# Editing an antibody against a DUF4160 protein

The target is a DUF4160 domain-containing protein from Anaerovibrio.

Target sequence: MPTVIKLGAYTIFIWTNDHEPVHVHVCKGSPHENATKIMVPADGSPYVEHNKDKIPNKDMKTILRWIAQNKGRIYLMWYRIHQD

Starting antibody Fv, numbered sequentially along each chain: VH: EVKLHQSGAELVNPGASVKISCKAPGYTSTYYVMEWVKQRPGHGLEWIGEILVQKGITNYNEKFKDKATFTADTSSNTAYMQLSSLTSDDSAVYYCAKNISQYWGQGTTVTVSS VL: DIELTQSPSSMYASLGERVTITCKASQDANLALNWFQQKPGKSPKTLIYHTTTLADGVPSRFSGSGSGQDYSLIISSLEFEDMGIYYCLQESYPHLTFGGGTKLELK

This is the structural model for those sequences.
């Protein structure tokens, strides 16, 4: 069951069955298995693990900036979702 | 059935502050999120916000950002919510919940005297 | 913030009746919708999380369904112990919101 953050036309989401390290997925439209994967380390900048959804570079920079500015909320959502 | 233990009922004057505690048994090294919920008679359940206990990261419902302040003491597995500038609208039962899908505290009744 | 509208706000139903409670979101809740039951003087109890997943110890007469903006809680055959107030909650967005509640009473 995915949990979703909307950023313009993009959906940033976390799968309920994912594991550390902390990461998010990004797609246009509805969540799907081949969504782009972005790693969100506690120390350091977010980075693209893979871009299977082929997000254009300009949009990717905007998404990475948003993630970097919102790491606290992402970590809250991650640990709210992935519980004992 | 209740695994979180909240502090007891509070009767307080308007304009004062109150601090509600919520103790979670058995959580010493695992990151977890504590949720806070308000229930007034006739108003149902309202989400106040949440705290990632071990990191102190908070997320507030905009409606409560100037009313509630969350803190935590990791060593005692206790989360706190302080309510400030109390009015009669703050009279309610307040719940904490860990993993809002499973574990709830027993509730803390706050009554603001008129 | 996303708003949740529950319907009906209250209802009467008979033992054995099939009961349906709805929760409509102001935008796509992306299947991140939970259902709670609250009995008088008690804390809420989780029934359904992630739209369809039954919480541990919840009777199989409870089920959830929905997608997008439209979600439902279904009680296939109402029992006396099912009286109380039912709430939906969305956790699809950084801010969580509850529905207004549905009071279920026996005829």
């Amino acid at each position: 069951m995915p949990t979703v953050i909307k950023l313009g036309a993009y959906t940033i989401f976390i799968w309920t069955n994912d594991h550390e390290p902390v990461h998010v997925h990004v797609c246009k439209g509805s969540p799907h298995e081949n969504a782009t994967k972005i790693m969100v380390p506690a120390d350091g900048s977010p980075y693209v693990e893979h871009n299977k959804d082929k997000i254009p570079n300009k949009d990717m920079k905007t998404i990475l900036r948003w993630i970097a500015q919102n790491k606290g909320r992402i970590y809250l959502m991650w640990y709210r979702i992935h519980q004992d | 059935e209740v695994k979180l233990h909240q502090s007891g009922a509070e009767l307080v004057n308007p304009g004062a502050s109150v601090k509600i505690s919520c103790k979670a048994p058995g959580y010493t090294s695992t990151y977890y999120v504590m949720e806070w919920v308000k229930q007034r008679p006739g108003h149902g359940l309202e989400w106040i916000g949440e705290i990632l206990v071990q990191k102190g990261i908070t997320n507030y419902n905009e409606k409560f950002k100037d009313k509630a302040t969350f803190t935590a003491d990791t060593s005692s597995n206790t989360a706190y919510m302080q309510l400030s500038s109390l009015t009669s609208d703050d009279s309610a039962v307040y719940y904490c919940a860990k993993n809002i899908s499973q574990y709830w505290g027993q509730g803390t009744t706050v009554t603001v005297s008129s | 913030d996303i708003e949740l509208t529950q319907s009906p706000s209250s209802m009467y139903a008979s033992l054995g009746e099939r009961v349906t409670i709805t929760c409509k979101a102001s935008q796509d809740a992306n299947l991140a919708l939970n259902w709670f039951q609250q009995k008088p003087g008690k804390s809420p109890k989780t029934l359904i999380y992630h739209t369809t997943t039954l919480a541990d110890g919840v009777p199989s007469r409870f089920s959830g369904s929905g997608s997008g903006q439209d979600y439902s809680l279904i009680i296939s055959s109402l029992e006396f112990e099912d009286m109380g107030i039912y709430y939906c909650l969305q956790e699809s967005y950084p801010h969580l919101t509850f529905g207004g509640g549905t009071k279920l009473e026996l005829k």

Structures and outcomes here are computed rather than measured, with each edit judged by its predicted interface.

## Mutant 1: L:N30Y

L:Asn30, in CDR-L1 of the light chain, rests against the target's Val4. (Antibody residues carry H: or L:, and target residues have no prefix.) With tyrosine here, the design ranks better and becomes the baseline.

L:Tyr30 keeps Val4, reaches Pro2 and Pro31, and hydrogen-bonds to Lys6. Its broad ring probably covers nonpolar surface that asparagine cannot reach.

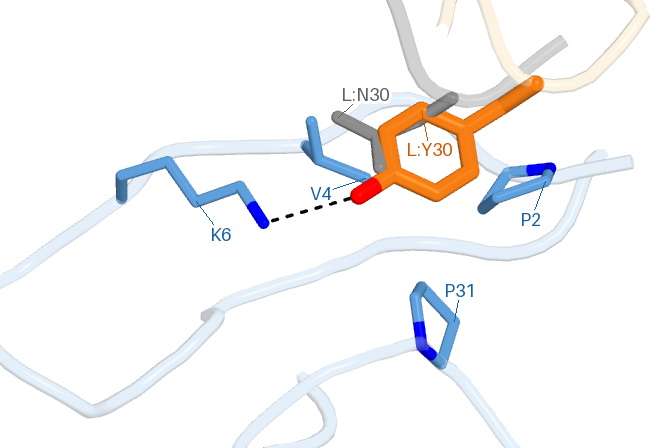
L:N30Y, with the old side chain in gray, the new one in orange, and target Pro2, Val4, Lys6 and Pro31 in blue. Each close-up shows one of several predicted models, with close polar atoms joined by dashes; only those that persist from model to model count as bonds in the text.

## Mutant 2: H:I57M and L:E91L

H:Ile57, in CDR-H2, lies against the helical residues Gly72 and Leu76, while L:Glu91, in CDR-L3, grazes Thr3 and Arg80. The pair underperforms badly in silico and is dropped.

No reliable binding arrangement emerges. Removing a negative charge near Arg80 could be costly, but so could the more flexible methionine.

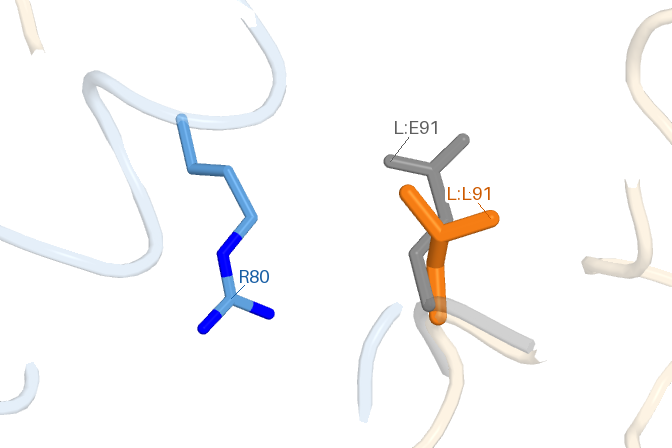
L:E91L near target Arg80, overlaid on the baseline pose.

## Mutant 3: L:E91N and L:Y93N

L:Glu91, at the fringe of Thr3 and Arg80, now changes alongside L:Tyr93, which contacts Val4 and makes a backbone hydrogen bond to Arg80. This mutant ranks far worse, so the baseline stays.

The antibody cannot be placed with confidence. The lost charge, the lost ring or both may be responsible.

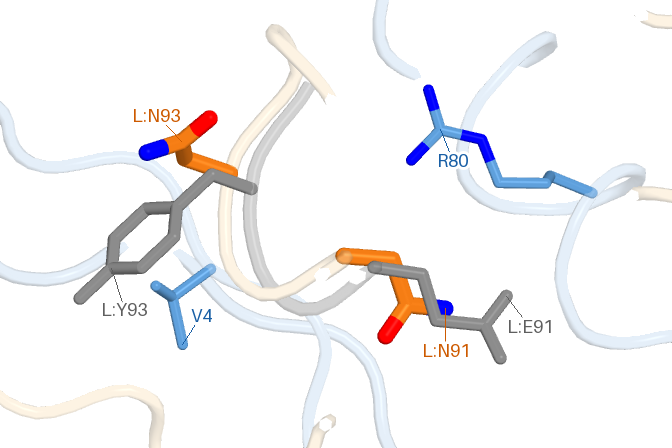
L:E91N and L:Y93N with target Val4 and Arg80, overlaid on the baseline pose.

## Mutant 4: L:Y93F

This edit removes only the hydroxyl from L:Tyr93, the ring beside Val4. Predicted binding is essentially unchanged, and tyrosine stays.

Phenylalanine preserves the Val4 contact and the backbone bond to Arg80, although L:Tyr30 loses its hydrogen bond to Lys6. Neither that bond nor the removed hydroxyl seems essential.

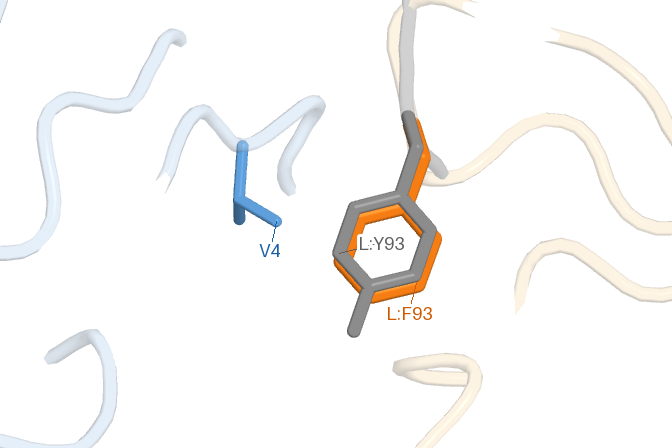
L:Y93F beside target Val4.

## Mutant 5: H:K98M

H:Lys98, in CDR-H3, forms a salt bridge with Asp84 in the starting design but only brushes Gln83 in the baseline. Methionine is predicted to impair binding severely and is not kept.

There is no dependable pose, and so faint a contact does not explain the drop. The charge may matter near the target's C-terminus, or lysine may support its own loop.

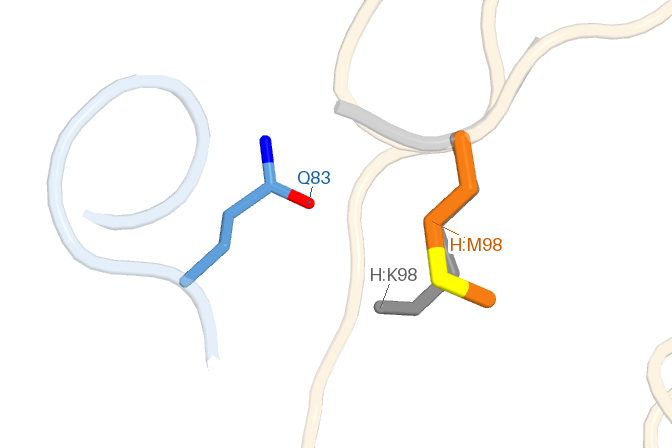
H:K98M near target Gln83, overlaid on the baseline pose.

## Mutant 6: L:L31Y and L:L96T

L:Leu31, in CDR-L1, touches Met1, and L:Leu96, in CDR-L3, leans on Arg80. The result is a much poorer predicted binder, leaving the baseline in place.

L:Tyr31 still meets Met1, but L:Thr96 has no lasting contact with the target. Lost packing against Arg80 is a plausible cause, though this pair cannot separate the edits.

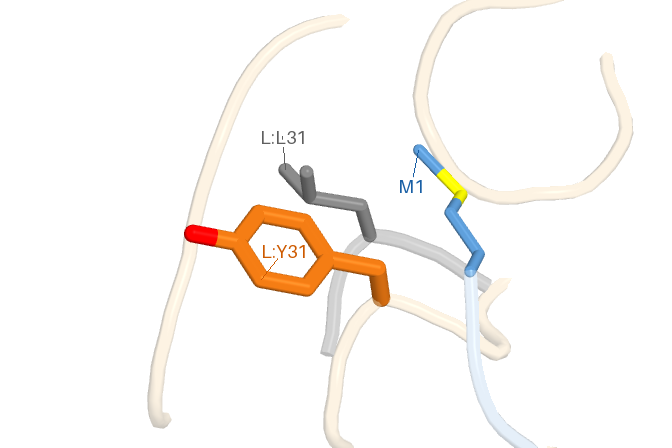
L:L31Y beside target Met1.

## Mutant 7: L:S92Q

L:Ser92, in CDR-L3, makes a backbone-to-backbone hydrogen bond with Val4 in a target strand. Glutamine ranks far worse and is discarded.

The antibody shifts, L:Gln92 has no stable contact, and L:Tyr30 loses Pro2, Lys6 and Pro31. A small side chain may be what lets the two backbones approach closely.

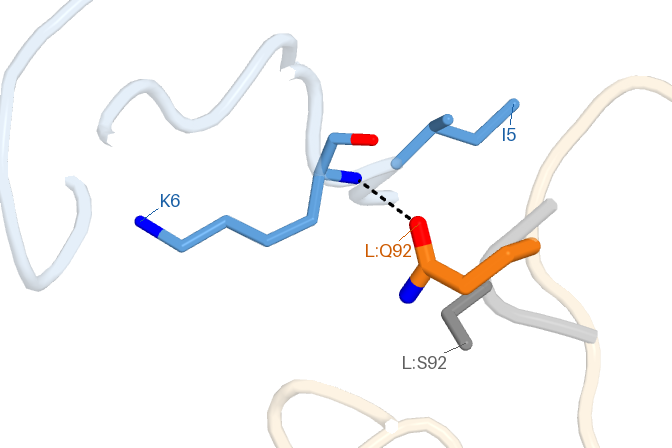
L:S92Q with target Ile5 and Lys6, the baseline antibody overlaid on the mutant's pose.

## Mutant 8: L:A32L

L:Ala32, in CDR-L1, only just reaches Met1 and Pro2. Leucine outperforms it in silico and joins L:N30Y in the baseline.

L:Leu32 nestles against Met1, Pro2 and Thr3, while L:Glu91 and L:Ser92 gain backbone hydrogen bonds to Thr3. The larger nonpolar side chain likely fills a gap and settles the strand against CDR-L3.

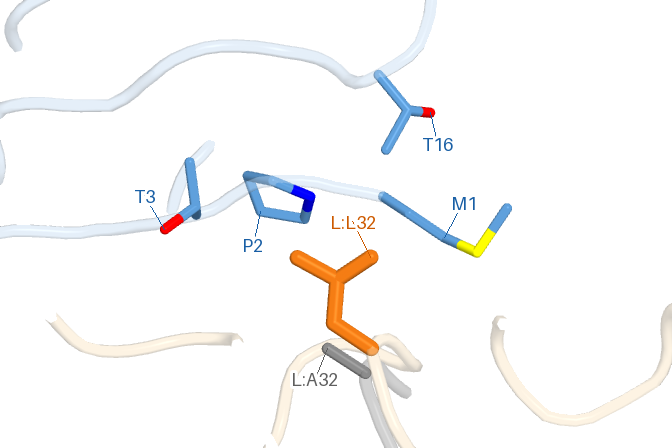
L:A32L with target Met1, Pro2, Thr3 and Thr16.

## Mutant 9: H:Y31R

H:Tyr31, in CDR-H1, sits against Tyr79 on the target helix. Arginine ranks about level with it and is not carried forward.

H:Arg31 keeps that packing, hydrogen-bonds to Tyr79 and forms a salt bridge with Glu20. These polar bonds may only repay the cost of shedding water and ordering a flexible side chain.

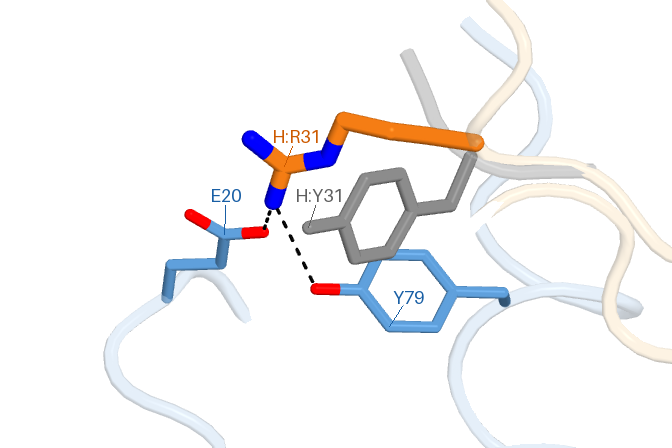
H:Y31R with target Glu20 and Tyr79.

## Mutant 10: H:N59D and L:L96Y

H:Asn59, in CDR-H2, skims Leu76, and L:Leu96 presses against Arg80. Together, the edits are predicted to impair binding greatly, and neither is kept.

No convincing complex forms in the prediction. Tyrosine might crowd Arg80, or aspartate might sit poorly beside the nonpolar Leu76.

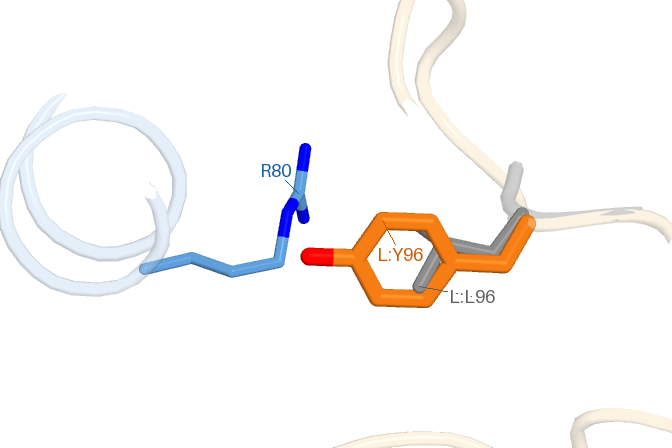
L:L96Y near target Arg80, overlaid on the baseline pose.

## Mutant 11: L:L31Y

L:Leu31, which contacts Met1, now changes on its own. The ranking hardly moves, and leucine remains.

Tyrosine touches the same Met1, so its extra bulk appears to add little. Although the baseline has since changed, this points to L:L96T as the likelier problem in mutant 6.

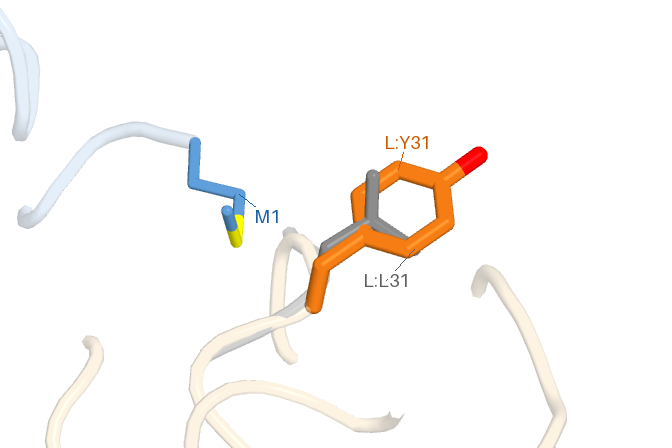
L:L31Y next to target Met1.

## Mutant 12: H:L52N

H:Leu52, in CDR-H2, sits among Tyr75, Leu76 and Tyr79. Asparagine makes a far poorer predicted binder, and the baseline holds.

The prediction gives no trustworthy pose. Asparagine is near leucine in size but polar, which suggests that this face of the helix needs a hydrophobic partner.

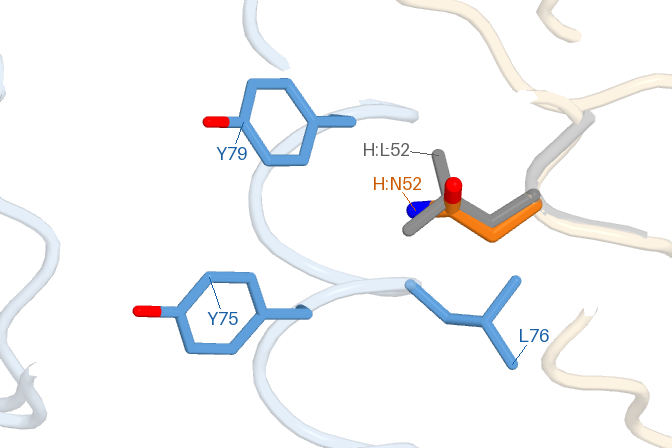
H:L52N with target Tyr75, Leu76 and Tyr79, overlaid on the baseline pose.

## Mutant 13: L:L96A

This edit trims L:Leu96, which lies against Arg80, to a methyl group. The mutant underperforms in silico and is set aside.

Alanine makes no consistent target contact, and L:Pro94 loses Ile5. New contacts from H:Gln102 to Gln83 and from L:His50 to Thr16 apparently do not compensate. Leucine seems well sized for Arg80, a reading that also fits the paired threonine and tyrosine mutants.

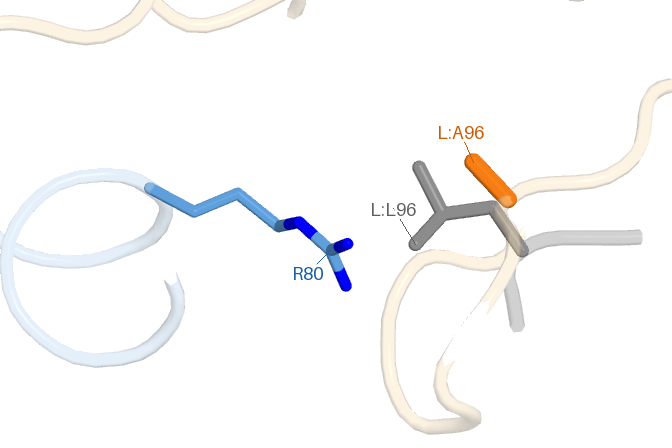
L:L96A near target Arg80.

## Mutant 14: L:S92Q

The glutamine edit returns on a baseline containing L:Leu32, where L:Ser92 has backbone hydrogen bonds with both Thr3 and Val4. It again ranks far worse, so serine stays.

This time the antibody has no reliable placement. The added packing nearby does not seem to relieve the need for a small residue.

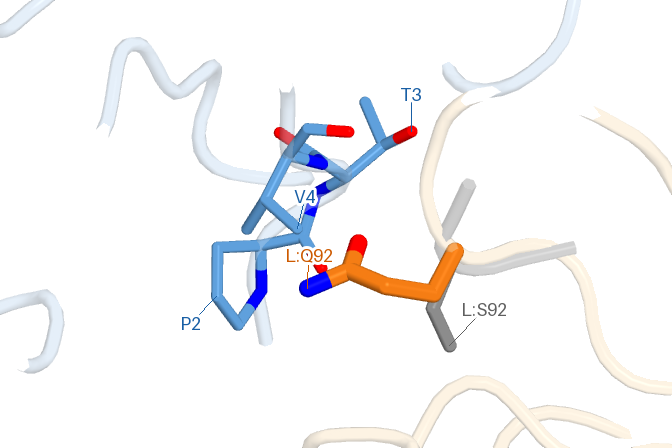
L:S92Q with target Pro2, Thr3 and Val4, overlaid on the baseline pose.

## Mutant 15: H:I57V and L:P94E

H:Ile57 covers Gly72 and Leu76, while L:Pro94, in CDR-L3, touches Ile5 and Arg73. The pair is predicted to improve binding, and both edits enter the baseline.

H:Val57 keeps the same partners. L:Glu94 gives up Ile5 but forms a salt bridge with Arg73, contacts Met77 and makes a backbone hydrogen bond to Arg80. Charge pairing is a plausible reason for the gain, but neither edit is tested alone.

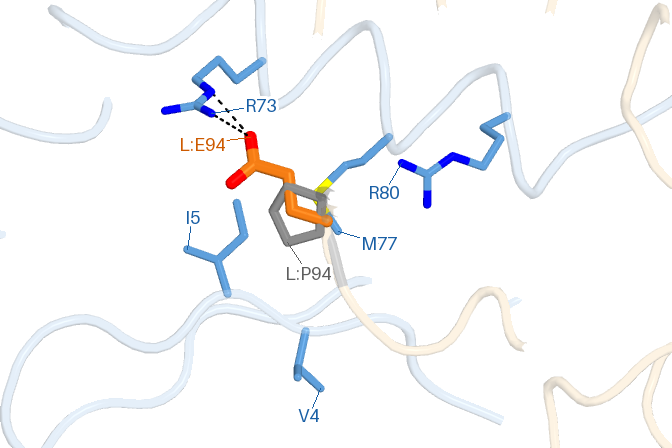
L:P94E with target Val4, Ile5, Arg73, Met77 and Arg80.

## The final design

The best design combines L:N30Y, L:A32L, L:P94E and H:I57V. It ranks far better than the start and has a confidently predicted interface.

Final sequence: VH: EVKLHQSGAELVNPGASVKISCKAPGYTSTYYVMEWVKQRPGHGLEWIGEILVQKGVTNYNEKFKDKATFTADTSSNTAYMQLSSLTSDDSAVYYCAKNISQYWGQGTTVTVSS VL: DIELTQSPSSMYASLGERVTITCKASQDAYLLLNWFQQKPGKSPKTLIYHTTTLADGVPSRFSGSGSGQDYSLIISSLEFEDMGIYYCLQESYEHLTFGGGTKLELK

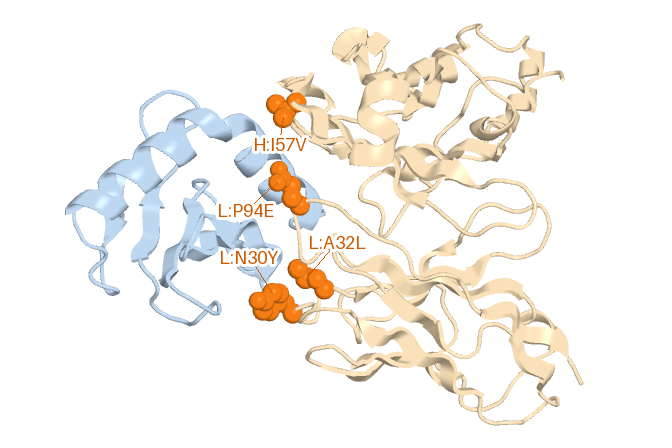
The final complex, with the target in pale blue, the antibody in pale orange and the edited side chains as orange spheres.

## What this target wants

The predictions favor a binder that holds both the target's N-terminal strand and its C-terminal helix. Along the strand, they favor an aromatic ring at L:30, a larger aliphatic residue at L:32, and a small serine at L:92 for backbone pairing. Tyrosine or phenylalanine serves at L:93, and leucine or tyrosine at L:31.

On the helix, they favor hydrophobic side chains at H:52 and H:57 around Leu76, with tyrosine or arginine at H:31 against Tyr79. In the best design, H:Glu50 and L:Glu94 pair with Arg80 and Arg73 respectively, while L:Leu96 flanks Arg80 and the polar H:Ser101 and H:Gln102 hydrogen-bond to Gln83.

They disfavor lengthening L:Ser92 to glutamine, making H:Leu52 polar, shrinking L:Leu96 and replacing H:Lys98 with methionine. Keeping L:Glu91 also looks prudent, though that evidence comes only from paired edits.